# Side-chain recognition between a minibinder and a bacterial glycosyl transferase

The target is a bacterial glycosyl transferase: MNKLKIAQIAPLWIPVPPRTYGGIELLLSLLTEELVRRGYDITLFASGDSKTKANIVVATEKALWLRKDLRSPHAVITRLLRMVHDRRKQFDLIHNHFDFFMFSLLISNDCPPVLTTLHRPIDEELARVARSFPKMKFCAISNDQRQSAEEKGLEIIDVVHNGIKVQDYTFNEKPNDYFMYLGRLNKDKGVTEAIYAAKEARVKLIVAGNVAGGDEWNYFLHEVQPILNDEGIQFVGQVGFEQKVKLLSDAEGILFPIDRREPFGLVMIEAMACGTPVIAFNRGSVPEVVVDKKTGFIVDDKEEMIEAIKEIGSIKRKDCRKHIEQNFTLNQMVDKYEKIYKKLT

The starting minibinder is: GAEERFVEAARRLARSGSPRLEHRFYEALGRVFEARPEGESFLAVVARLARRVRREVPPEDPRERRNLKKAFALVARLFGDEELLAEVRELYA

Computed backbone of the complex, before any changes:
């Protein structure tokens, strides 16, 4: 019925859907499967360990992050670019989720429209290369990300907030006696601020997350590891989807001490879908996602975070769930992308 | 080199279990990461170092075994590799 032929280009780092963490890959799986259900002719370019009802073009047998012997990931990415280019005439639109790696599609003057959704913070180098491809259409995932991009001279044609399948998240009105941090164990995500706030507020904190290596290992070594075994702090490592939902739904609140212009912060809507309020620093997308004093607390520093921890019981968990059901659903996200696709085709 | 210094850090950690020596263990591991052969992942490095330490620093005391198991298991959980975690638990059972 909807016969629009759309290529969806996934990042190659993690399978679609992900086995553990992978916000982009989770959202892309949700988007892809819902578009297929609506009758679109979808082709997903992804790693071979992905699972989809769409047509799949396997760019690499196994996701690059999971390969232990990969020397030249950029060679594999270049091959993906070639595979998309060779098939470009099959599609009415190409929807790129793989950052600047696919921009060179538009060197060809006979490529169908290409839409890029930006899933990360906009830096000067990304903005510069993006401006080199004036036919590329860009979508942001928050109004703050749009503003950040436009400050750097990059035009954003629309904003599409992340949406989730809310029924996959257990709603819980009676949490256990702990707070949660879920994210990378780095400075930007503020894991040390979360641990400090929990200790000062004298609450238990479960820390779930990972390190990507390199500079993040040094940060972990010097800033995180020394305090990870402190009383009240429990590190559980990376978690899969089912364990994530259990931990989020049982938490009194989630600490989101973000120290950057966060593009969306998917974990915030995942927590609120479970009924779990969010205490977050006022950076990036946070004011678009959290309703201050209704679904959590938007605070300016760790001292205010400590005070918000003490007030978490004033937040009605039903208000958190209702906020997500009304504003951050899969259907809403896909409806907005459909409108964009129709404008571009 | 960096691997020999790591094995020595592991030996000292096994004997004492102190937080200072645990930190030095992770510091020495970081230096092996930096010096690793091109194309070898962090997980591959950790796996072969866990086997090397088990062979070259055979802990005979259950406490020494526990000290090494704790340190390697944390790394496995940090990178999210359940196969590595299981191997570490078996090596230092």
């Amino acid at each position: 019925m909807n016969k629009l032929k759309i290529a969806q280009i996934a990042p190659l780092w993690i399978p679609v859907p992900p086995r553990t963490y992978g916000g982009i890959e989770l959202l892309l799986s949700l988007l892809t499967e819902e578009l297929v259900r609506r009758g679109y002719d979808i082709t997903l370019f992804a790693s071979g360990d992905s699972k989809t009802k769409a047509n799949i073009v396997v760019a690499t047998e196994k996701a690059l992050w999971l390969r232990k012997d990969l020397r030249s990931p950029h060679a594999v990415i270049t091959r993906l670019l070639r595979m998309v280019h060779d098939r470009r005439k099959q599609f009415d639109l190409i929807h790129n989720h793989f950052d600047f790696f696919m921009f060179s599609l538009l060197i060809s003057n006979d490529c169908p429209p290409v839409l890029t959704t930006l899933h990360r913070p906009i830096d000067e180098e990304l903005a510069r290369v993006a401006r080199s491809f004036p036919k590329m259409k860009f979508c942001a995932i928050s109004n703050d990300q749009r503003q950040s991009a436009e400050e750097k001279g990059l035009e954003i044609i629309d904003v599409v907030h992340n949406g989730i399948k809310v029924q996959d998240y257990t709603f819980n009105e009676k949490p256990n006696d702990y707070f949660m941090y879920l994210g990378r164990l780095n400075k930007d995500k503020g894991v040390t601020e979360a641990i400090y706030a929990a200790k000062e507020a004298r609450v238990k904190l479960i820390v779930a997350g990972n390190v990507a290596g390199g500079d993040e290992w040094n940060y972990f070594l010097h800033e995180v590891q020394p305090i990870l075994n402190d009383e009240g702090i429990q590190f559980v490592g990376q978690v899969g989807f089912e364990q994530k939902v259990k931990l989020l739904s049982d938490a009194e609140g989630i600490l989101f001490p973000i120290d950057r212009r966060e593009p969306f912060g998917l974990v915030m809507i995942e927590a609120m879908a479970c009924g779990t309020p969010v205490i977050a620093f006022n950076r990036g997308s946070v004011p678009e996602v959290v309703v201050d004093k209704k679904t959590g607390f938007i605070v300016d520093d760790k001292e205010e975070m400590i005070e918000a921890i003490k007030e978490i019981g004033s937040i009605k968990r039903k208000d958190c769930r209702k906020h997500i059901e009304q504003n951050f659903t899969l259907n809403q996200m896909v409806d907005k992308y459909e409108k964009i696709y129709k404008k571009l085709t | 080199g960096a691997e020999e210094r790591f094995v020595e850090a592991a030996r000292r950690l096994a004997r004492s279990g102190s937080p200072r020596l645990e930190h030095r263990f992770y510091e020495a591991l970081g230096r092996v990461f930096e010096a690793r052969p091109e194309g070898e992942s962090f997980l591959a490095v950790v796996a072969r170092l866990a086997r090397r330490v088990r062979r070259e620093v055979p802990p005979e005391d259950p406490r020494e075994r526990r000290n090494l198991k704790k340190a390697f298991a944390l790394v496995a959980r940090l990178f999210g590799d359940e196969e590595l975690l299981a191997e570490v638990r078996e090596l230092y059972a």

All structures and effects on binding are computed from predictions of the interface, not measured.

## Helices 2 and 3 and the target's Gly213–Gln225 stretch

Round 1 makes Gly30Tyr in binder helix 2, and the predicted effect is negative. Glycine only grazes the target's Trp217, whereas tyrosine lies against Gly214, Trp217 and Asn218. However, the binder's Leu29 and Phe33 lose Trp217, and its Phe42 shifts from target Gly213 to that tryptophan. The new ring may gain its place at its neighbors' expense. The starting design remains the parent.

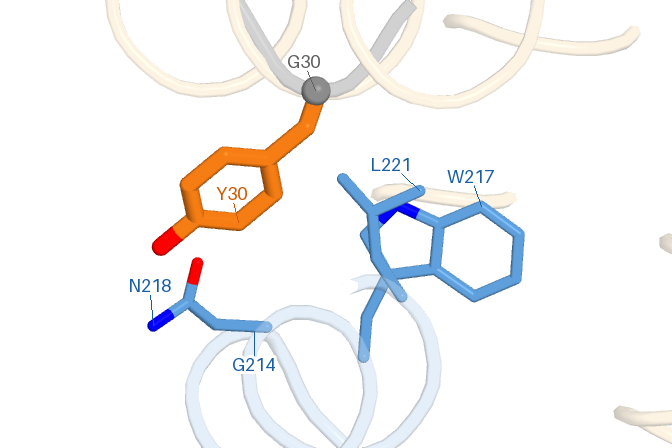
Gly30Tyr beside target Gly214, Trp217, Asn218 and Leu221, with the old side chain gray, the new one orange and target residues blue. Each close-up shows one of several predicted models, with close polar atoms joined by dashes; the text counts only contacts that most of the models share.

In round 2, Phe42Ile in helix 3 is predicted to strengthen binding. Both side chains rest on target Gly213, so the differences lie elsewhere: binder Leu43 now meets the target's Trp65 and Leu66, and the backbone of binder Tyr26 hydrogen-bonds to target Trp217. The smaller, branched side chain plausibly lets both helices settle against the surface. This design becomes the parent.

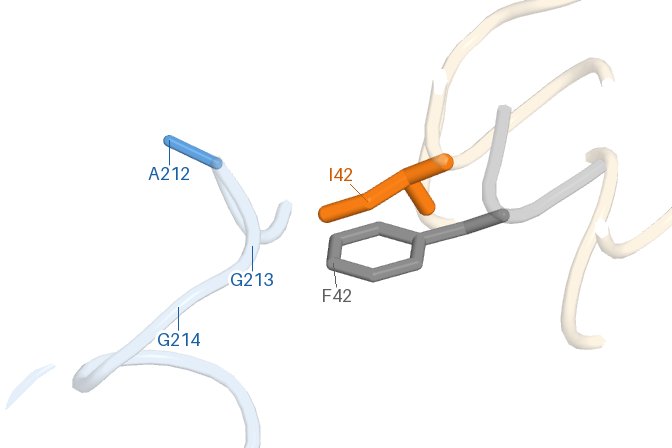
Phe42Ile beside target Ala212, Gly213 and Gly214.

Round 3, Ala35Arg in helix 2, is inferior by the score. Neither residue keeps a contact with the target. Binder Tyr26 loses its backbone bond and Ala47 leaves target Lys68, while some packing appears elsewhere. The contacts offer no direct explanation, and alanine stays.

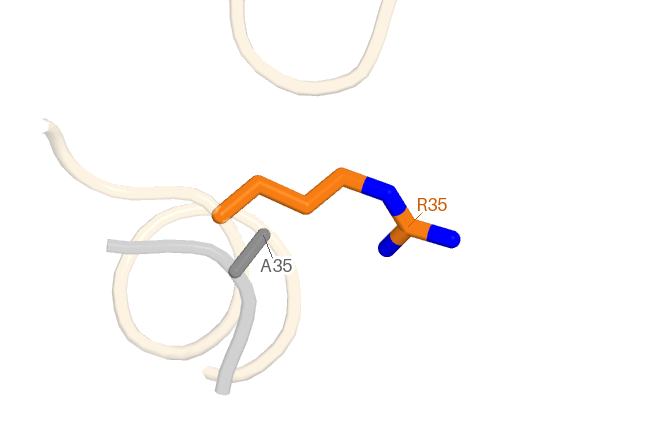
Ala35Arg, with no target residue near enough to be drawn.

His23Gln, in round 4, is predicted to be severely damaging. The helix 2 histidine lies against target Leu221 and hydrogen-bonds to Gln225, while glutamine merely brushes the target's Leu221 and His222. An amide can also form hydrogen bonds, but the rigid imidazole ring seems better at combining one with nonpolar packing.

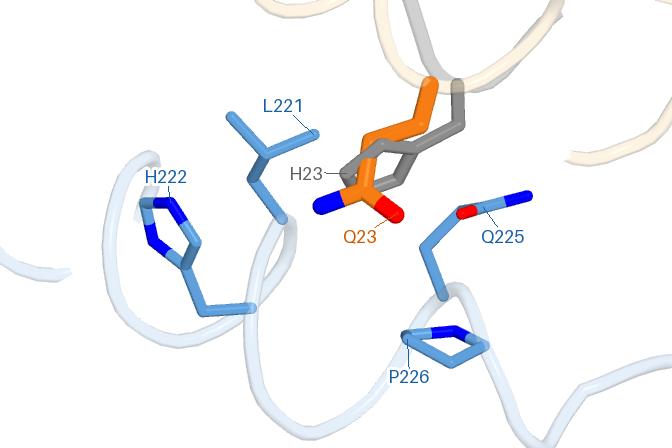
His23Gln near target Leu221, His222 and Gln225.

## Helices 2 and 4 and the target's Phe220, Leu221 and Phe235

Round 5 introduces Leu74Phe in helix 4, and the design is predicted to bind worse. Leucine contacts target Phe235, and phenylalanine reaches Phe220 as well. Meanwhile the binder's Tyr26, Leu43 and Ala47 lose their packing against target Gln225, Leu66 and Lys68, respectively. An aromatic ring suits this patch chemically, but in this parent its bulk may disturb the fit farther away.

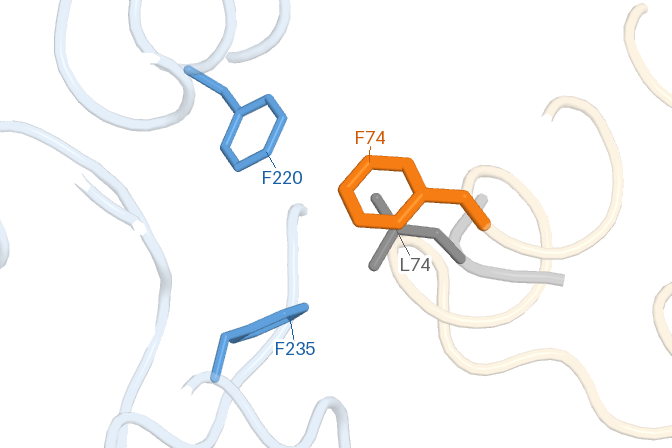
Leu74Phe beside target Phe220 and Phe235.

For Gly1Ser + Glu27Leu + Gly30Tyr, in round 6, the predicted effect is strongly negative. Position 1 has no lasting target contact. Leu27 rests on target Leu221 as glutamate does, and Tyr30 covers the target's Trp217, Asn218 and Leu221. Binder Leu29 again leaves Trp217, and Tyr26 loses its backbone bond. Crowding around the tryptophan is possible, although no single substitution can be blamed.

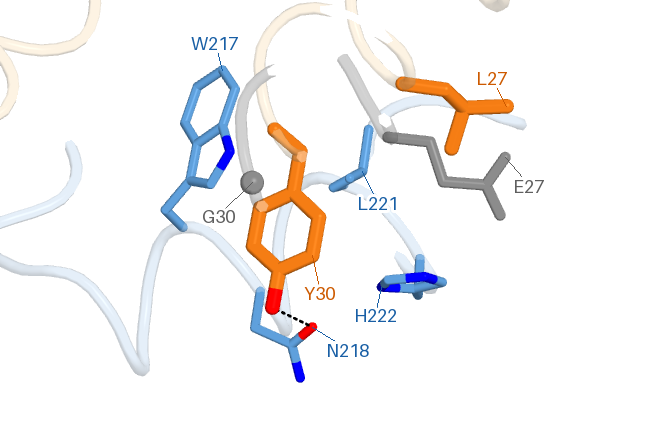
Gly30Tyr and Glu27Leu near target Trp217, Asn218, Leu221 and His222.

Round 7 combines Gly30Tyr + Leu43Pro + Leu74Phe and is predicted to weaken binding greatly. Tyr30 meets target Trp217 and Leu221, and Phe74 meets target Phe220, Leu228 and Phe235, but binder Tyr26 comes away from Trp217. Where Leu43 spans the target's Trp65, Leu66 and Lys68, proline retains only Lys68. Its short reach and constrained backbone may contribute to the loss, though the substitution is not tested alone.

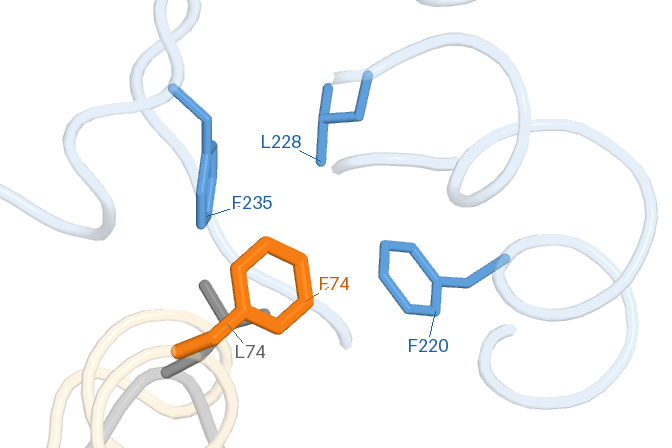
Leu74Phe among target Phe220, Leu228 and Phe235.

## The target's loops

In round 8, Glu27Asp + Arg77Gln + Glu82Met is predicted to be tolerated, with essentially no change. Asp27 maintains contact with target Leu221. Gln77 forms hydrogen bonds with target Gln238, which arginine only skims, and Met82 lies against target Thr20, which glutamate hardly reaches. These added contacts bring no net advantage, and the parent still carries Phe42Ile alone.

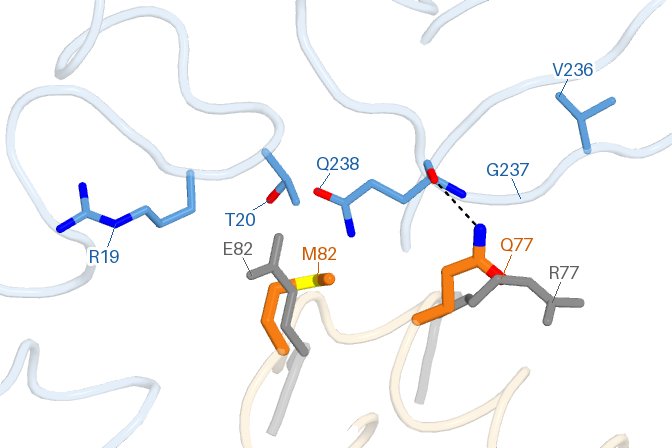
Arg77Gln and Glu82Met with target Arg19, Thr20 and Val236 to Gln238.

Round 9, His23Ile + Leu43Asp + Glu83Gln, is far inferior by the score. The binder can no longer be placed reliably, so only the old contacts can be read. Isoleucine cannot reproduce the His23 side-chain bond to target Gln225, aspartate brings a charge where Leu43 meets target Trp65 and Leu66, and glutamine cannot form the Glu83 salt bridge to target Lys62. Any of these may matter.

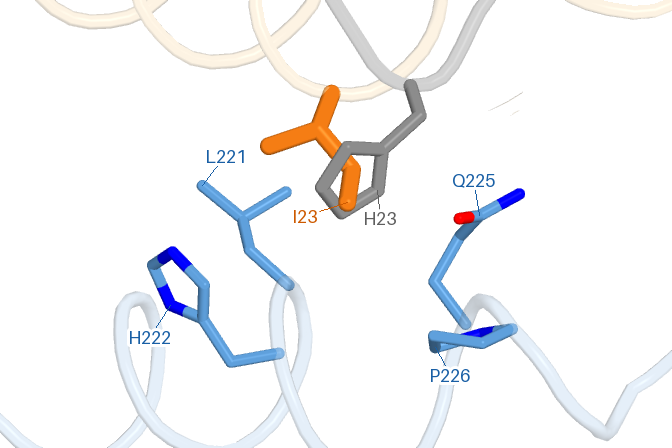
His23Ile with target Leu221, His222 and Gln225.

Glu38Asp + Gly39Met + Leu74Lys is predicted to be damaging in round 10. In the binder's loop, position 38 gives up a backbone hydrogen bond to target Arg71, while Met39 finds the target's Trp13, Pro73 and His74. Lys74 loses the leucine's contact with target Phe235, as might be expected of a charged residue at a nonpolar patch. Binder His23 also loses its hydrogen bond and Phe79 leaves target Trp65, suggesting a wider shift that cannot be assigned to one substitution.

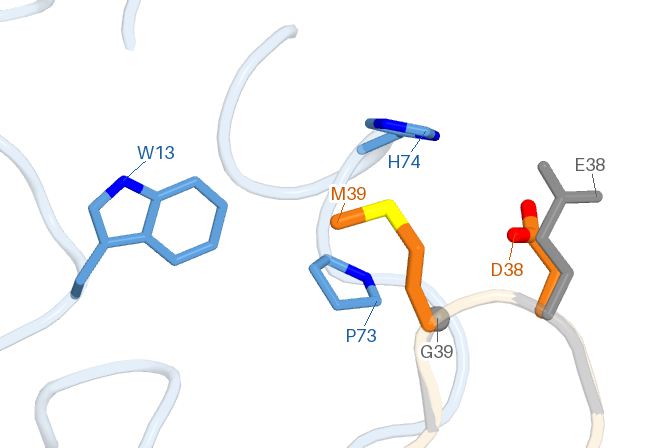
Gly39Met and Glu38Asp near target Trp13, Pro73 and His74, with the old binder laid onto the new pose.

With Gly39Tyr, the round 11 design is predicted to bind much worse. Glycine lightly touches target Leu70 and Arg71, and tyrosine lies against Arg71. Binder Ser41 gains a hydrogen bond to the backbone of target Arg67, while binder Asp81 leaves target Leu66. These changes hardly explain so large a loss; the loop may need the backbone freedom of glycine.

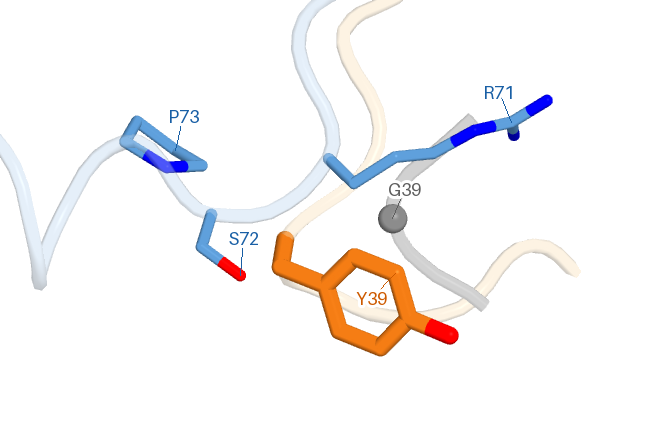
Gly39Tyr beside target Arg71, Ser72 and Pro73.

Round 12 places Ala47Val in helix 3, with a negative predicted effect. Both residues contact target Lys68. Binder Glu40 gains a salt bridge to target Arg71, but binder Arg48 brings a like charge close to that residue. The binder's His23 bond and Tyr26 packing at target Gln225 disappear, as does the Leu43 contact with target Trp65. The bulkier valine may push the helix out of position.

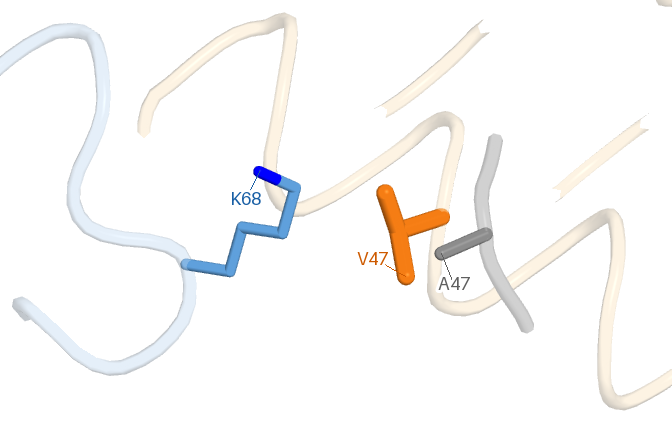
Ala47Val beside target Lys68.

In round 13, Phe79Leu in helix 4 is predicted to weaken binding sharply. Phenylalanine sits among the target's Trp65, Val211 and Trp217, and its backbone hydrogen-bonds to Trp65. Leucine makes only glancing contact with target Tyr21, Trp65 and Val211, apparently failing to fill the space. New salt bridges from binder Glu83 to target Arg19 and Lys68 do not compensate.

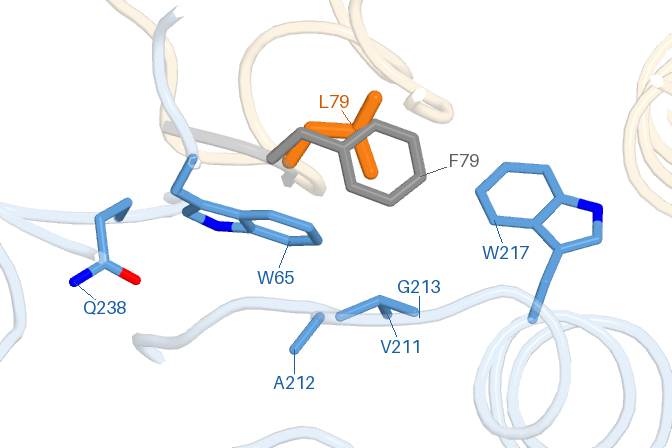
Phe79Leu among target Trp65, Val211, Trp217 and Gln238.

Glu83Asp in helix 5 has a neutral predicted effect in round 14. Either acid forms the salt bridge to target Lys62, so the flexible lysine probably accommodates the shorter side chain. The parent keeps glutamate.

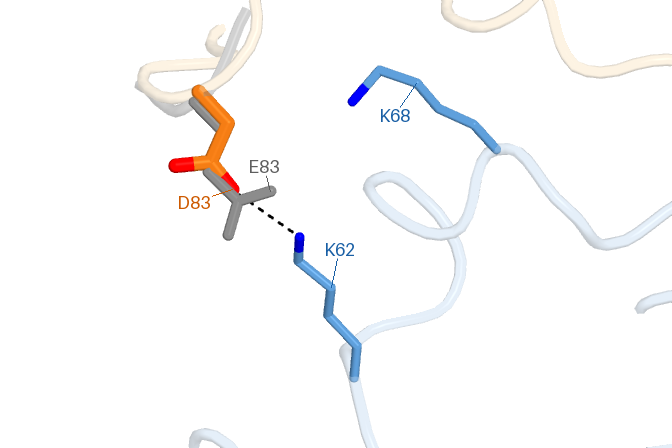
Glu83Asp near target Lys62 and Lys68.

## The surface around the target's Trp217

Round 15 combines Glu27Leu + Gly30Tyr + Leu74Phe and is predicted to be advantageous. Leu27 keeps the contact with target Leu221, Tyr30 spreads over the target's Gly214, Trp217, Asn218 and Leu221, and Phe74 engages both Phe220 and Phe235 of the target. Binder Phe33 gains target Gly214. In exchange, binder His23 no longer rests on Leu221, and Tyr26 loses both its packing and its backbone bond at Trp217.

Gly30Tyr and Leu74Phe are each unfavorable alone, the former tested before Phe42Ile, and all three substitutions appear in unfavorable combinations. Enlarging helices 2 and 4 together may permit a fit that neither reaches separately, although the contacts do not establish this. All three pass into the new parent.

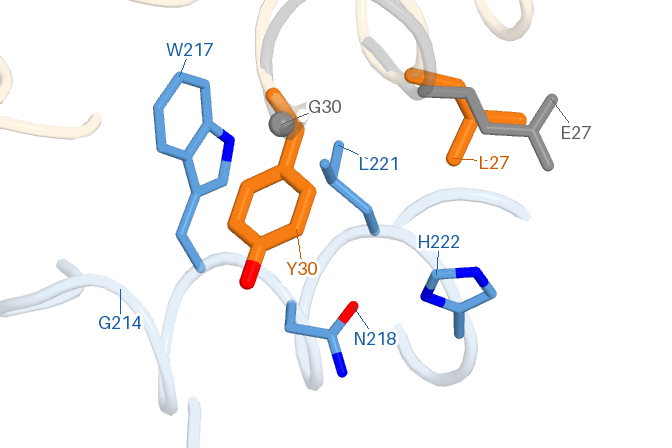
Gly30Tyr and Glu27Leu beside target Gly214, Trp217, Asn218 and Leu221.

Phe79Ile, in round 16, is predicted to be highly damaging. The ring's packing against target Trp65, Val211 and Trp217 and the backbone bond to Trp65 give way to faint contacts with target Trp65, Asn210, Val211 and Gln238. Binder Phe33 and Ile42 also leave target Gly214 and Gly213. As with leucine, hydrophobicity alone seems insufficient without the size and flat face of the ring.

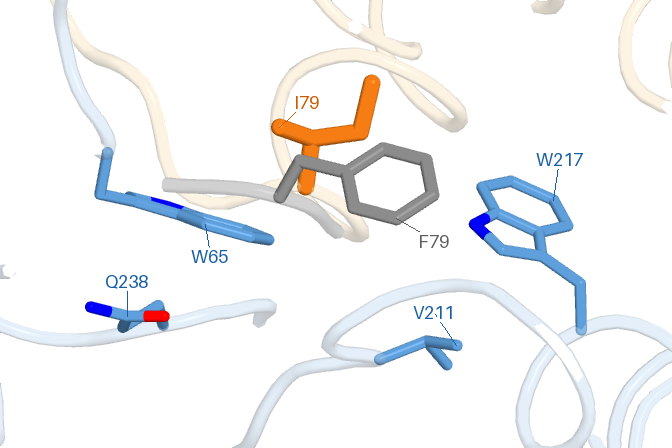
Phe79Ile among target Trp65, Val211, Trp217 and Gln238.

Round 17 makes Val32Ala in helix 2, and the design is predicted to bind better. Neither residue has a persistent target contact, but a hydrogen bond appears between the backbones of binder Arg77 and target Gln238. The effect is presumably indirect, perhaps through the way the binder's helices fit together. The substitution is kept.

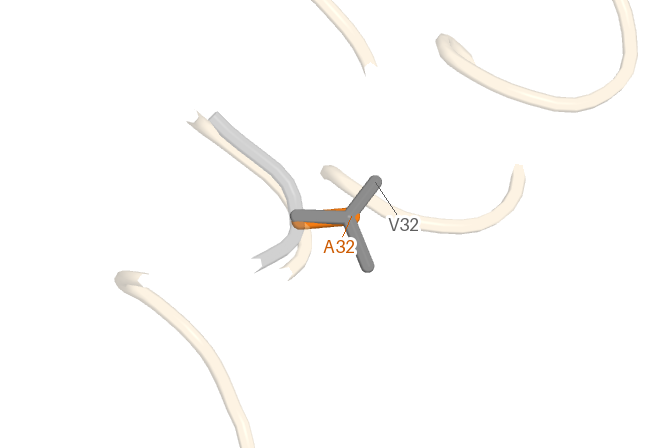
Val32Ala, with no target residue near enough to be drawn.

## The interface as a whole

The best design carries Glu27Leu + Gly30Tyr + Val32Ala + Phe42Ile + Leu74Phe and is predicted to bind far better than the starting design, with a confidently modelled interface.

Its sequence is: GAEERFVEAARRLARSGSPRLEHRFYLALYRAFEARPEGESILAVVARLARRVRREVPPEDPRERRNLKKAFAFVARLFGDEELLAEVRELYA

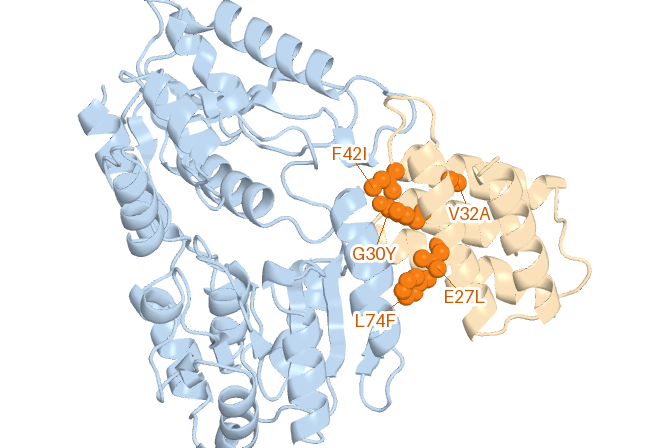
The final complex, with the target pale blue, the binder pale orange and the side chains that differ from the start as orange spheres.

The predictions favor a largely nonpolar binder face over the target's Trp65, Val211, Trp217, Phe220, Leu221 and Phe235. Binder helix 2 contributes Tyr26, Leu27, Leu29, Tyr30 and Phe33, and helix 4 contributes Phe74, Leu78 and Phe79. Position 79 strongly prefers its aromatic ring to either aliphatic replacement, while Leu27, Tyr30 and Phe74 are favored as a set. On helix 3, the preferred residues are isoleucine at 42, alanine at 47 and probably leucine at 43. Away from the contact surface, alanine is favored at 32 and 35.

Polar contacts complete the modelled interface. Binder Asp81 and Glu83 pair with target Lys68 and Lys62, with either acid serving at 83, and the backbones of binder Arg77 and Leu78 bond to those of target Gln238 and Val211. Histidine is preferred at 23 where tested, although it is not among the final design's main contacts.

The predictions argue against a bulky residue at the binder's loop position Gly39 and, on the weaker evidence of combined substitutions, against proline or aspartate at 43 and lysine at 74. A larger side chain often gains contacts of its own while displacing others, so it is best judged by the fit of the whole interface.